Q: What is the target?

A: It is a bacterial YCII-related domain-containing protein, or possibly one domain of it. The binder is a nanobody.

Q: Here are the sequences, each numbered sequentially rather than by an antibody scheme.

Target: MKRFLATYMGSPNSSKKAEWDKLPEEQRKSLEKAGMEAWQKWGQEHHKAIVDMGAPIGKTKLANKDGISNSHNMITAFTVVEAESHEAAAKMFVNHPHFTIFPGESVEIMECLPMPTQK

Starting nanobody: QVQLQESGGGSVQAGGSLRLSCVASGSVTYIVDADWYRQAPGKQRELVAGIRFFGRKDYGDFVKGRFTISRDNAKNTVYLQMDSLKPEDTAVYYCAASLLLGGLKFGDYWGHGTQVTVSS

Co-folded model of the target and the binder:
């Protein structure tokens, strides 16, 4: 089994987010509840393959040669899964509620490569 | 305004059972993760049971097999079924949870605790 990092991608400037923000509060709450229920069901269906269920991602700090500053990226949350192949890992996220119910854009799935030999 | 409230504590004889409830109230859309902790006089607070968003359940080594954590998403409630109670289980039991609040905001909350007393 190989490990894969899944990143839940989204933009605060997308048209999906803009339409979501226009929803009446009651409709938005109903969609939030439905989205959480669907996401929970997704996780329960895949529980054997989930290594780390992940978390929402907060604000970004950038550390580089010039020190520390504030930054942005498009990652809103993550999950770590196991699968036999990259394709098998990606198939787990077809129709995922992140982009079918919540105003997310996509999920990007990348293999976590083995650490280079330290010895 | 957002609150976790425990109930179901009380006094019971050794070998008895109790069911604790933890209700999330206020502007709460969903319980994400939840845990039960306990603290006896003179002891540190310790994990009793936890339930993760995807359904994984974890128990403190001392309580596995006797206690069962569960949840009811429709009622925004988490339960702790405690069976085969022992005097050593006497403590204040606390609910802790990560909650989704409206507007895609998350927060961590603690309840006020409920006393469980087990007599020999």
């Amino acid at each position: 089994m190989k490990r894969f990092l899944a990143t839940y991608m989204g933009s605060p400037n997308s048209s999906k987010k803009a339409e979501w923000d226009k929803l009446p509060e009651e409709q938005r709450k109903s969609l939030e509840k439905a989205g959480m229920e669907a996401w929970q069901k997704w996780g329960q269906e895949h529980h054997k393959a989930i290594v780390d269920m992940g978390a929402p991602i907060g604000k970004t700090k950038l550390a580089n040669k010039d020190g520390i500053s504030n930054s942005h990226n498009m990652i809103t949350a993550f999950t770590v899964v196991e699968a036999e192949s990259h394709e098998a890992a990606a198939k787990m996220f077809v129709n995922h509620p992140h982009f079918t119910i919540f105003p997310g854009e996509s999920v990007e799935i990348m293999e976590c490569l083995p650490m280079p030999t330290q010895k | 305004q957002v609150q976790l409230q425990e109930s179901g504590g009380g006094s019971v004889q050794a070998g008895g059972s109790l069911r604790l409830s933890c209700v999330a109230s206020g502007s709460v859309t969903y319980i994400v993760d939840a845990d039960w902790y306990r603290q006896a006089p003179g002891k540190q607070r310790e994990l009793v049971a936890g339930i993760r968003f995807f359904g994984r359940k974890d128990y403190g080594d001392f309580v596995k097999g006797r206690f069962t954590i569960s949840r009811d998403n429709a009622k925004n409630t988490v339960y702790l079924q405690m069976d085969s109670l022992k005097p050593e289980d006497t403590a204040v039991y606390y609910c802790a949870a990560s909650l989704l609040l409206g507007g895609l905001k998350f927060g961590d909350y603690w309840g006020h605790g409920t006393q469980v007393t087990v007599s020999s």

Where does the nanobody sit?

A: It lies along a helical stretch of the target that includes E32, K33, M36, E37, W39, Q40, W42 and G43, and reaches the target's loop residues I50, M53, P56 and F102. All structures and effects here are computed predictions, with no experimental confirmation. Each design is made from and compared with the incumbent, the best design so far.

Q: What does Y30->N in the binder's CDR1 do?

A: It is expected to reduce affinity sharply. The tyrosine rests against the target's M36, E37 and Q40 and hydrogen bonds to Q40. With asparagine, no reliable binding mode emerges, perhaps because a short amide cannot cover the same stretch of helix.

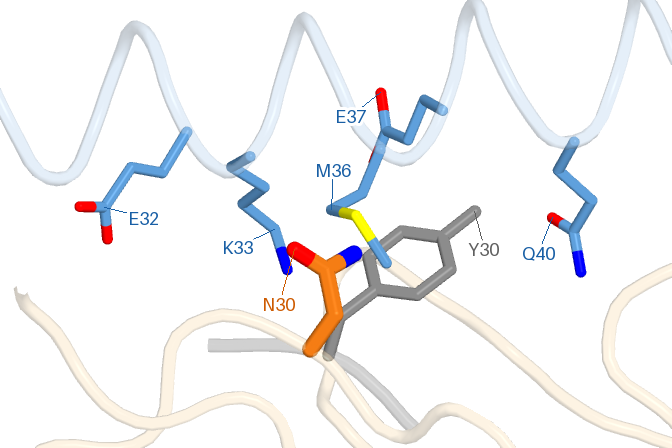
Y30->N beside the target's M36, E37 and Q40, with the old side chain gray, the new one orange and target residues blue. Here and below, any dashes link polar atoms that lie close in one sampled model; the discussion ignores those that don't recur across predictions.

Q: And R52->L in CDR2?

A: That is a large predicted loss. Arginine lies against the target's M53, and with leucine the complex has no dependable arrangement. Leucine would normally suit a methionine neighbour, so arginine's length or polar tip may matter.

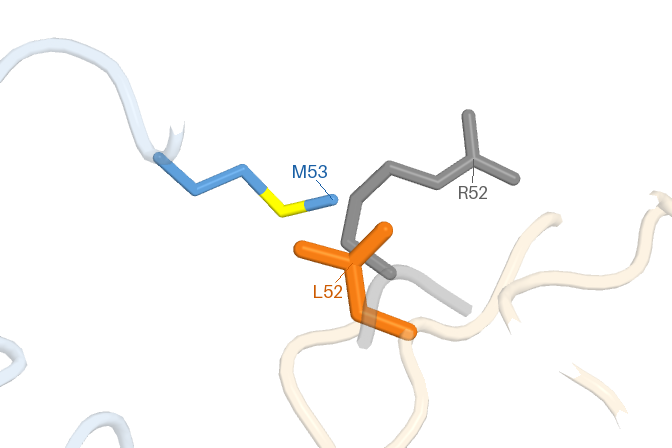
R52->L near the target's M53, with the variant overlaid on the earlier pose.

Q: How does F106->L in CDR3 fare?

A: It is predicted to weaken binding greatly. Phenylalanine sits against the target's P56, while the leucine design finds no convincing placement. Flat aromatic rings pack well on proline, which a branched side chain may not reproduce.

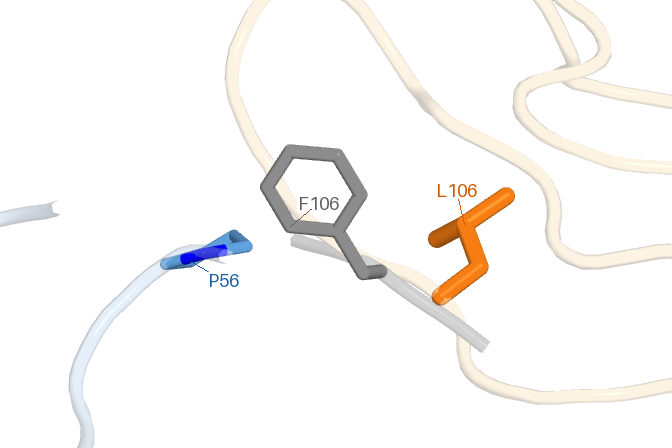
F106->L near the target's P56, with the variant overlaid on the earlier pose.

Q: What about Y30->S?

A: A large loss is predicted. Serine keeps a hydroxyl, but holds it much closer to the backbone, probably too far from the target's Q40, and has no ring to lay against M36 and E37. The nanobody's position becomes uncertain.

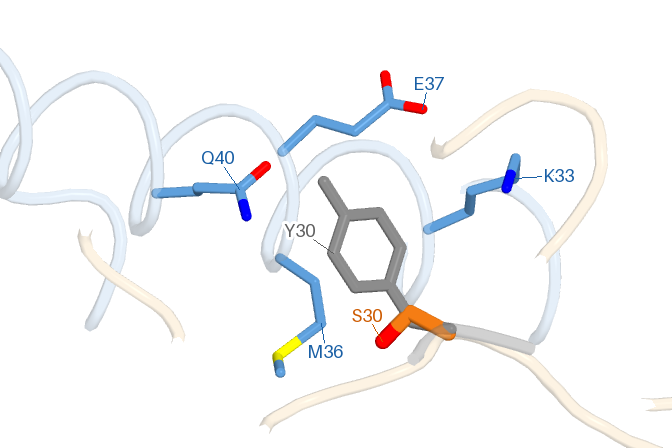
Y30->S with the target's K33, M36, E37 and Q40.

Q: What happens with L100->F in CDR3?

A: This substitution is expected to enhance affinity, and the design becomes the incumbent. Leucine touches only the target's M36, whereas phenylalanine reaches both M36 and E32. The binder's L104 gives up its packing on the target's E32 and F102 and its backbone hydrogen bond to E32. The broader ring seems to cover the helix well enough to outweigh that cost.

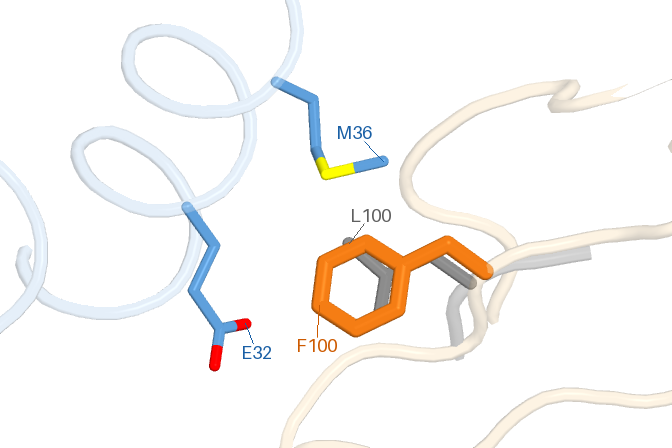
L100->F with the target's E32 and M36.

Q: And Y30->L together with F53->L in CDR2?

A: The pair is predicted to weaken binding severely. The binder's F53 nestles among the target's M36, W39, Q40 and M53, and its backbone hydrogen bonds to Q40. With leucines replacing this ring and Y30, no trustworthy complex forms. Greasy side chains alone appear insufficient, though the damage cannot be divided between the substitutions.

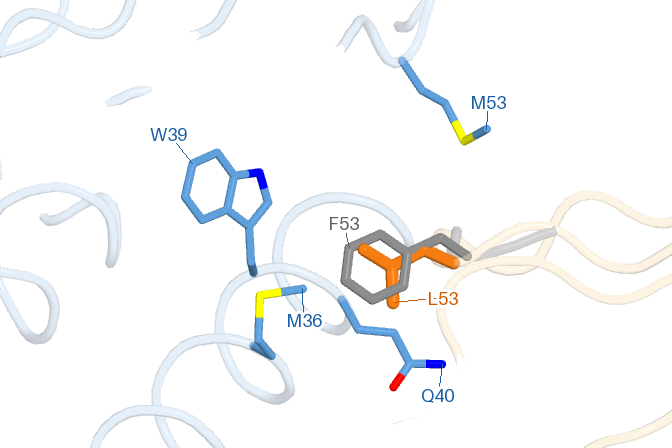
F53->L with the target's M36, W39, Q40 and M53.

Q: What does F54->W in CDR2 do?

A: It is expected to reduce affinity. Both rings touch the target's W39, Q40, W42, G43, I50 and M53, so the contacts do not explain the difference. The larger indole may fit this mostly nonpolar patch less comfortably.

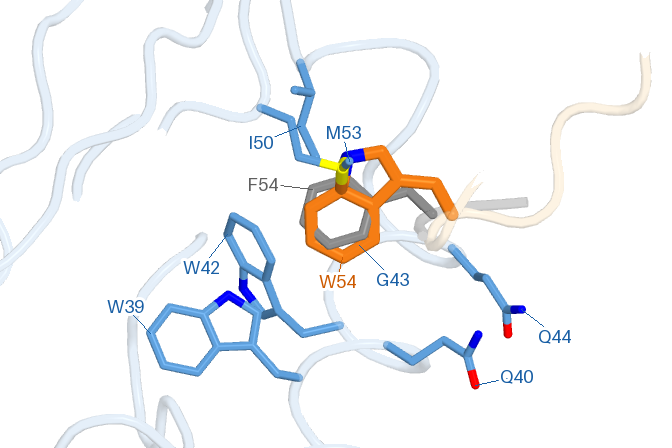
F54->W among the target's W39, Q40, W42, G43, I50 and M53.

Q: How does F106->L fare now that the binder carries F100?

A: Again the predicted loss is large. The ring against the target's P56 is gone, and the docking becomes unreliable. The binder's F100 does not compensate.

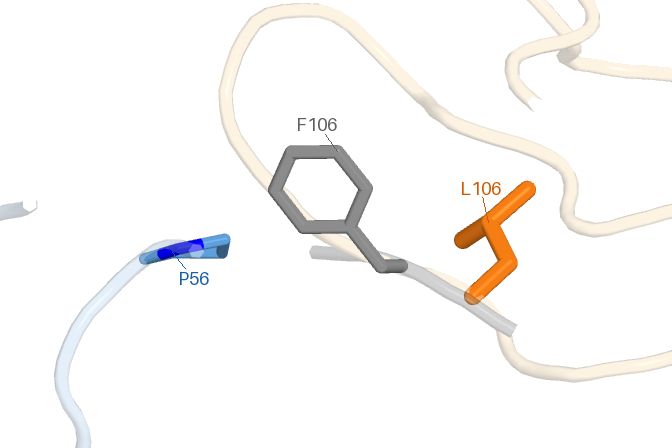
F106->L near the target's P56, with the variant superimposed on the earlier pose.

Q: What about F54->R?

A: This is expected to reduce affinity steeply, and the nanobody has no well-defined position. Phenylalanine lies among the target's W39, W42, I50 and M53, where burying a charge would probably be costly.

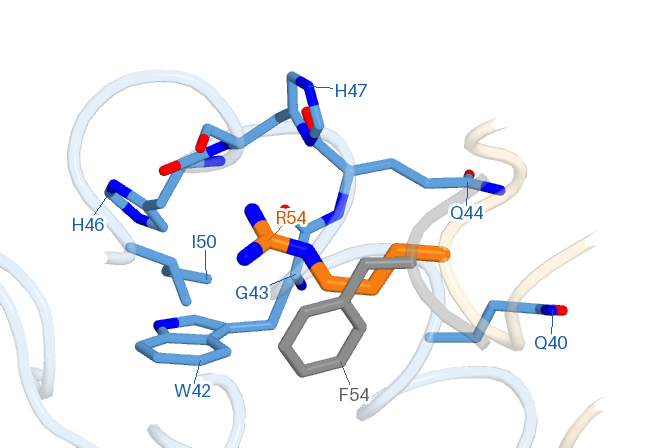
F54->R near the target's Q40, W42, G43 and I50, with the variant overlaid on the earlier pose.

Q: And D33->N in the binder's CDR1?

A: Predicted affinity is essentially unchanged, so the incumbent stays. Aspartate makes no lasting contact with the target, and asparagine only grazes its M53. The charge at this peripheral position seems to matter little.

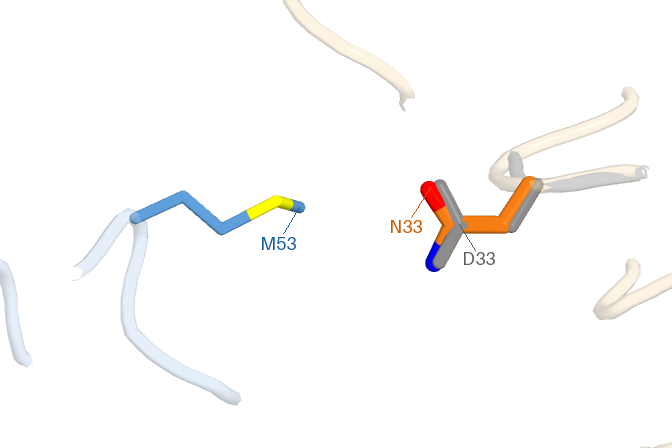
D33->N near the target's M53.

Q: What happens with F53->W in the binder?

A: It brings a large predicted loss. Tryptophan keeps the packing on the target's M36, W39, Q40 and M53 and the backbone hydrogen bond to Q40. The binder's T29 backbone and framework N76 even gain hydrogen bonds to the target's K33, but the binder's Y30 no longer packs against Q40. The bulkier ring may nudge its neighbours, though these shifts hardly explain so large an effect.

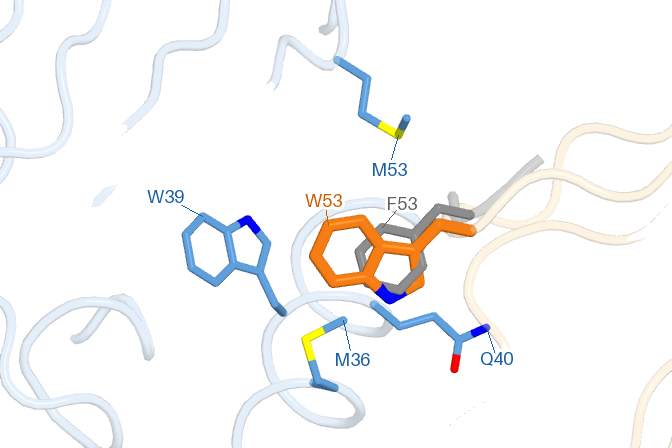
F53->W with the target's M36, W39, Q40 and M53.

Q: How about F54->N with F106->L?

A: Together they are predicted to weaken binding greatly. The nanobody docks differently: its N54 has no persistent partner, and its L106 merely brushes the target's P12 and K17, rather than resting on P56. Removing both rings plausibly releases the original grip, and F106->L is already costly alone.

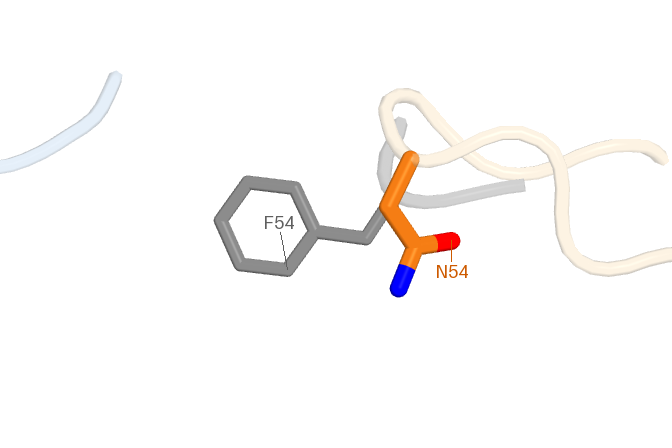
F54->N with the old binder overlaid on the new pose and no target residue close enough to draw.

Q: What does Y30->G do?

A: It is a predicted loss. Glycine makes only glancing contact with the target's M36 and drops tyrosine's interactions with E37 and Q40. A backbone hydrogen bond between the binder's N73 and the target's K33 also goes. However, the binder's F100 and L104 gain packing on the target's F102, and L104 recovers its backbone hydrogen bond to E32. That may soften the loss relative to asparagine or serine, although those designs also lack F100.

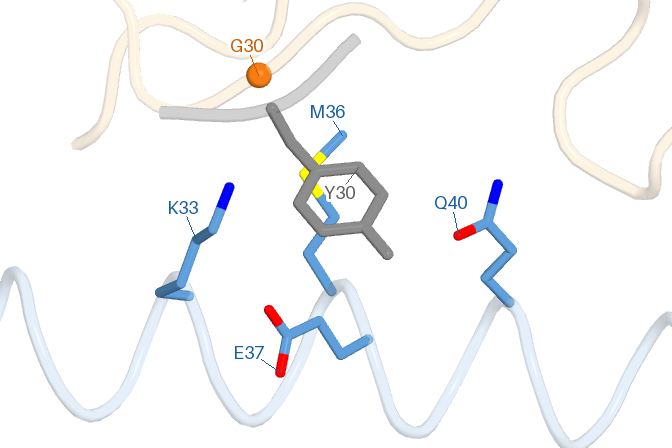
Y30->G with the target's K33, M36, E37 and Q40.

Q: And F54->R combined with G102->D in the binder's CDR3?

A: The combination is expected to reduce affinity drastically, and it yields no credible docking. The binder's G102 only skims the target's E32, which an aspartate might repel. But F54->R causes a large loss by itself, so the aspartate's effect is unknown.

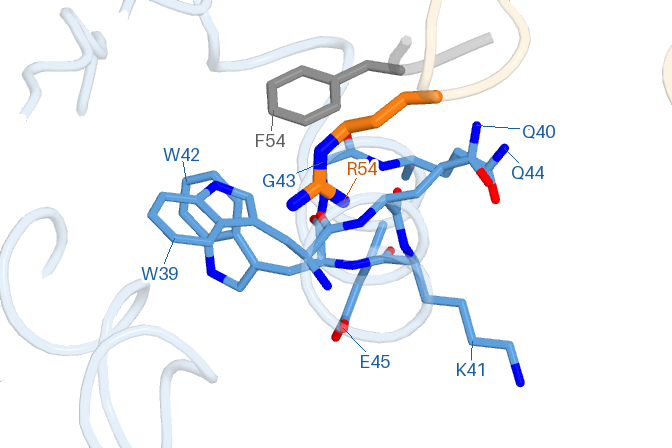
F54->R near the target's W39, Q40, W42 and G43, with the variant overlaid on the earlier pose.

Q: What about F53->S and F54->E in the binder?

A: A large predicted loss follows. These adjacent rings cover the target's surface from M36 and W39 across to I50 and M53. A small polar residue and an acid probably cannot replace that nonpolar packing, and the complex is left without a dependable geometry.

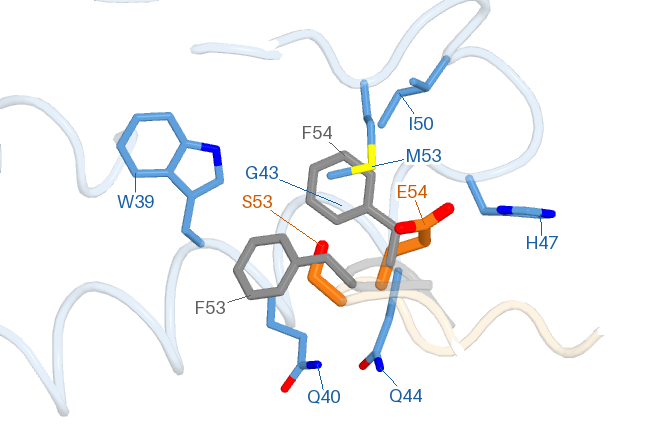
F53->S and F54->E near the target's W39, Q40, I50 and M53, with the variant overlaid on the earlier pose.

Q: How do G102->T and D108->N, both in the binder's CDR3, fare?

A: They are predicted to strengthen binding, and both pass into the incumbent. Where glycine skims the target's E32, threonine packs against the target's K29. Position 108 makes no lasting contact with either side chain. The binder's F100 now reaches the target's F102, while its L104 meets W20 and regains the backbone hydrogen bond to E32. The loop may be better seated, but neither substitution can be credited separately.

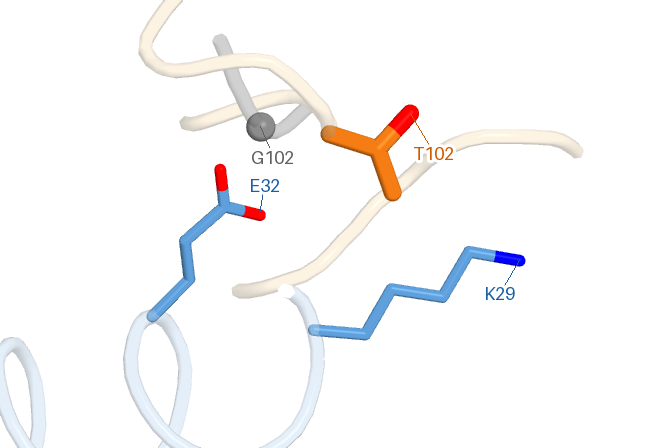
G102->T with the target's K29 and E32.

Q: What happens with R52->Q?

A: It is expected to reduce affinity. Arginine touches the target's M53, and the shorter, neutral glutamine keeps no steady contact. Since leucine is also unfavorable, reach or charge may be what this position needs.

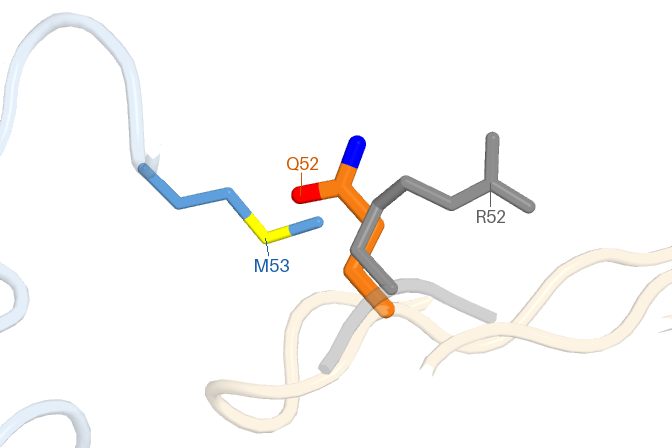
R52->Q near the target's M53.

Q: And S98->F in CDR3?

A: That is a predicted gain, and this design takes over as the incumbent. Serine has no consistent partner on the target, whereas phenylalanine reaches its P56, which the binder's F106 also touches. Another aromatic face against the proline likely extends the nonpolar interface.

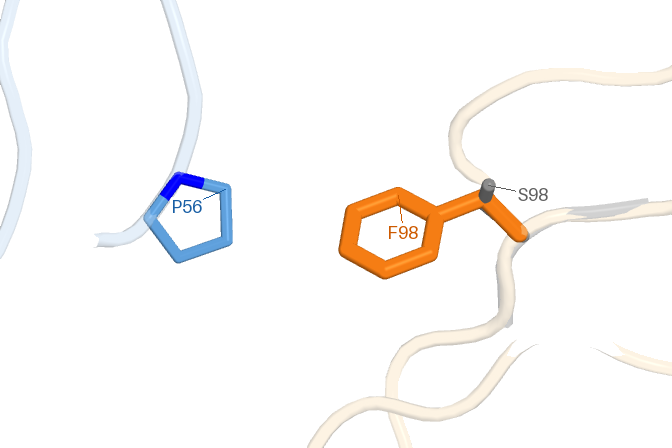
S98->F with the target's P56.

Q: What does G103->L in the binder's CDR3 do?

A: Predicted affinity stays about level, so the incumbent remains. Leucine keeps glycine's backbone hydrogen bond to the target's E32 and adds packing on the target's K17, W20, F102 and P103. The binder's T102 trades its contact with K29 for a hydrogen bond to E32. Its L104 meets the target's T76 but loses W20 and its own backbone hydrogen bond to E32. The gains and losses appear to cancel.

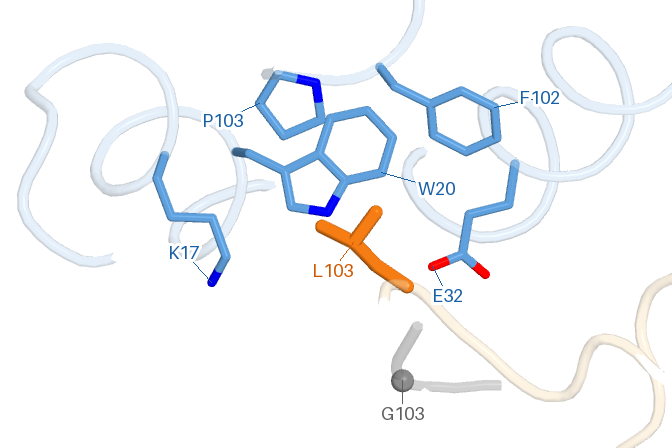
G103->L with the target's K17, W20, E32, F102 and P103, with the old binder overlaid on the new pose.

Q: Which design is best overall?

A: It is the one carrying S98->F, L100->F, G102->T and D108->N, all in CDR3. It is predicted to bind far more strongly than the starting nanobody, and its interface is modelled with confidence.

Final nanobody: QVQLQESGGGSVQAGGSLRLSCVASGSVTYIVDADWYRQAPGKQRELVAGIRFFGRKDYGDFVKGRFTISRDNAKNTVYLQMDSLKPEDTAVYYCAAFLFLTGLKFGNYWGHGTQVTVSS

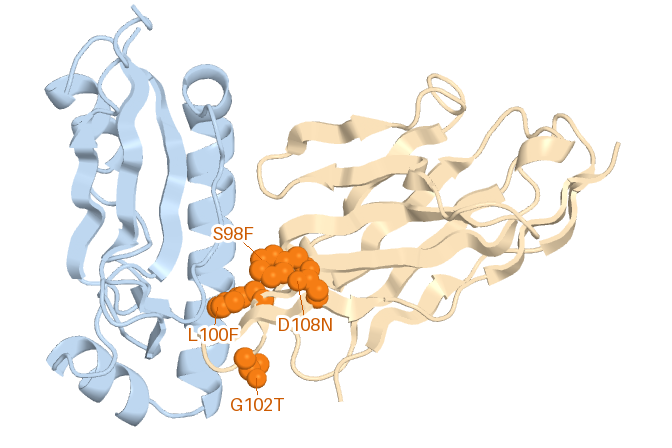
The final complex, with the target pale blue, the binder pale orange and the side chains that differ from the start as orange spheres.

Q: What does this target want from a binder?

A: The predictions favor aromatic rings of the right size along the target's helix and neighbouring loops. The binder's Y30 covers the target's M36, E37 and Q40, while binder positions 53 and 54 prefer phenylalanine against the patch around W39, W42, I50 and M53. The target's Q40 is a polar anchor, hydrogen bonding to the binder's Y30, F53 backbone and framework N73. Arginine is favored at binder position 52, although its contact with the target's M53 is not evident in the final model.

In CDR3, the predictions favor phenylalanine at 100 against the target's E32, M36 and F102, and at 98 and 106 against P56. The binder's T102 and N108 are supported only as a pair, and the backbones of its G103 and L104 hydrogen bond to the target's E32.

The changes to avoid are shrinking the binder's Y30 or F106, replacing its R52 with leucine or glutamine, enlarging its F53 or F54 to tryptophan, and putting polar or charged side chains in place of those two rings. Extra contacts alone do not guarantee a predicted gain, particularly when they displace existing ones.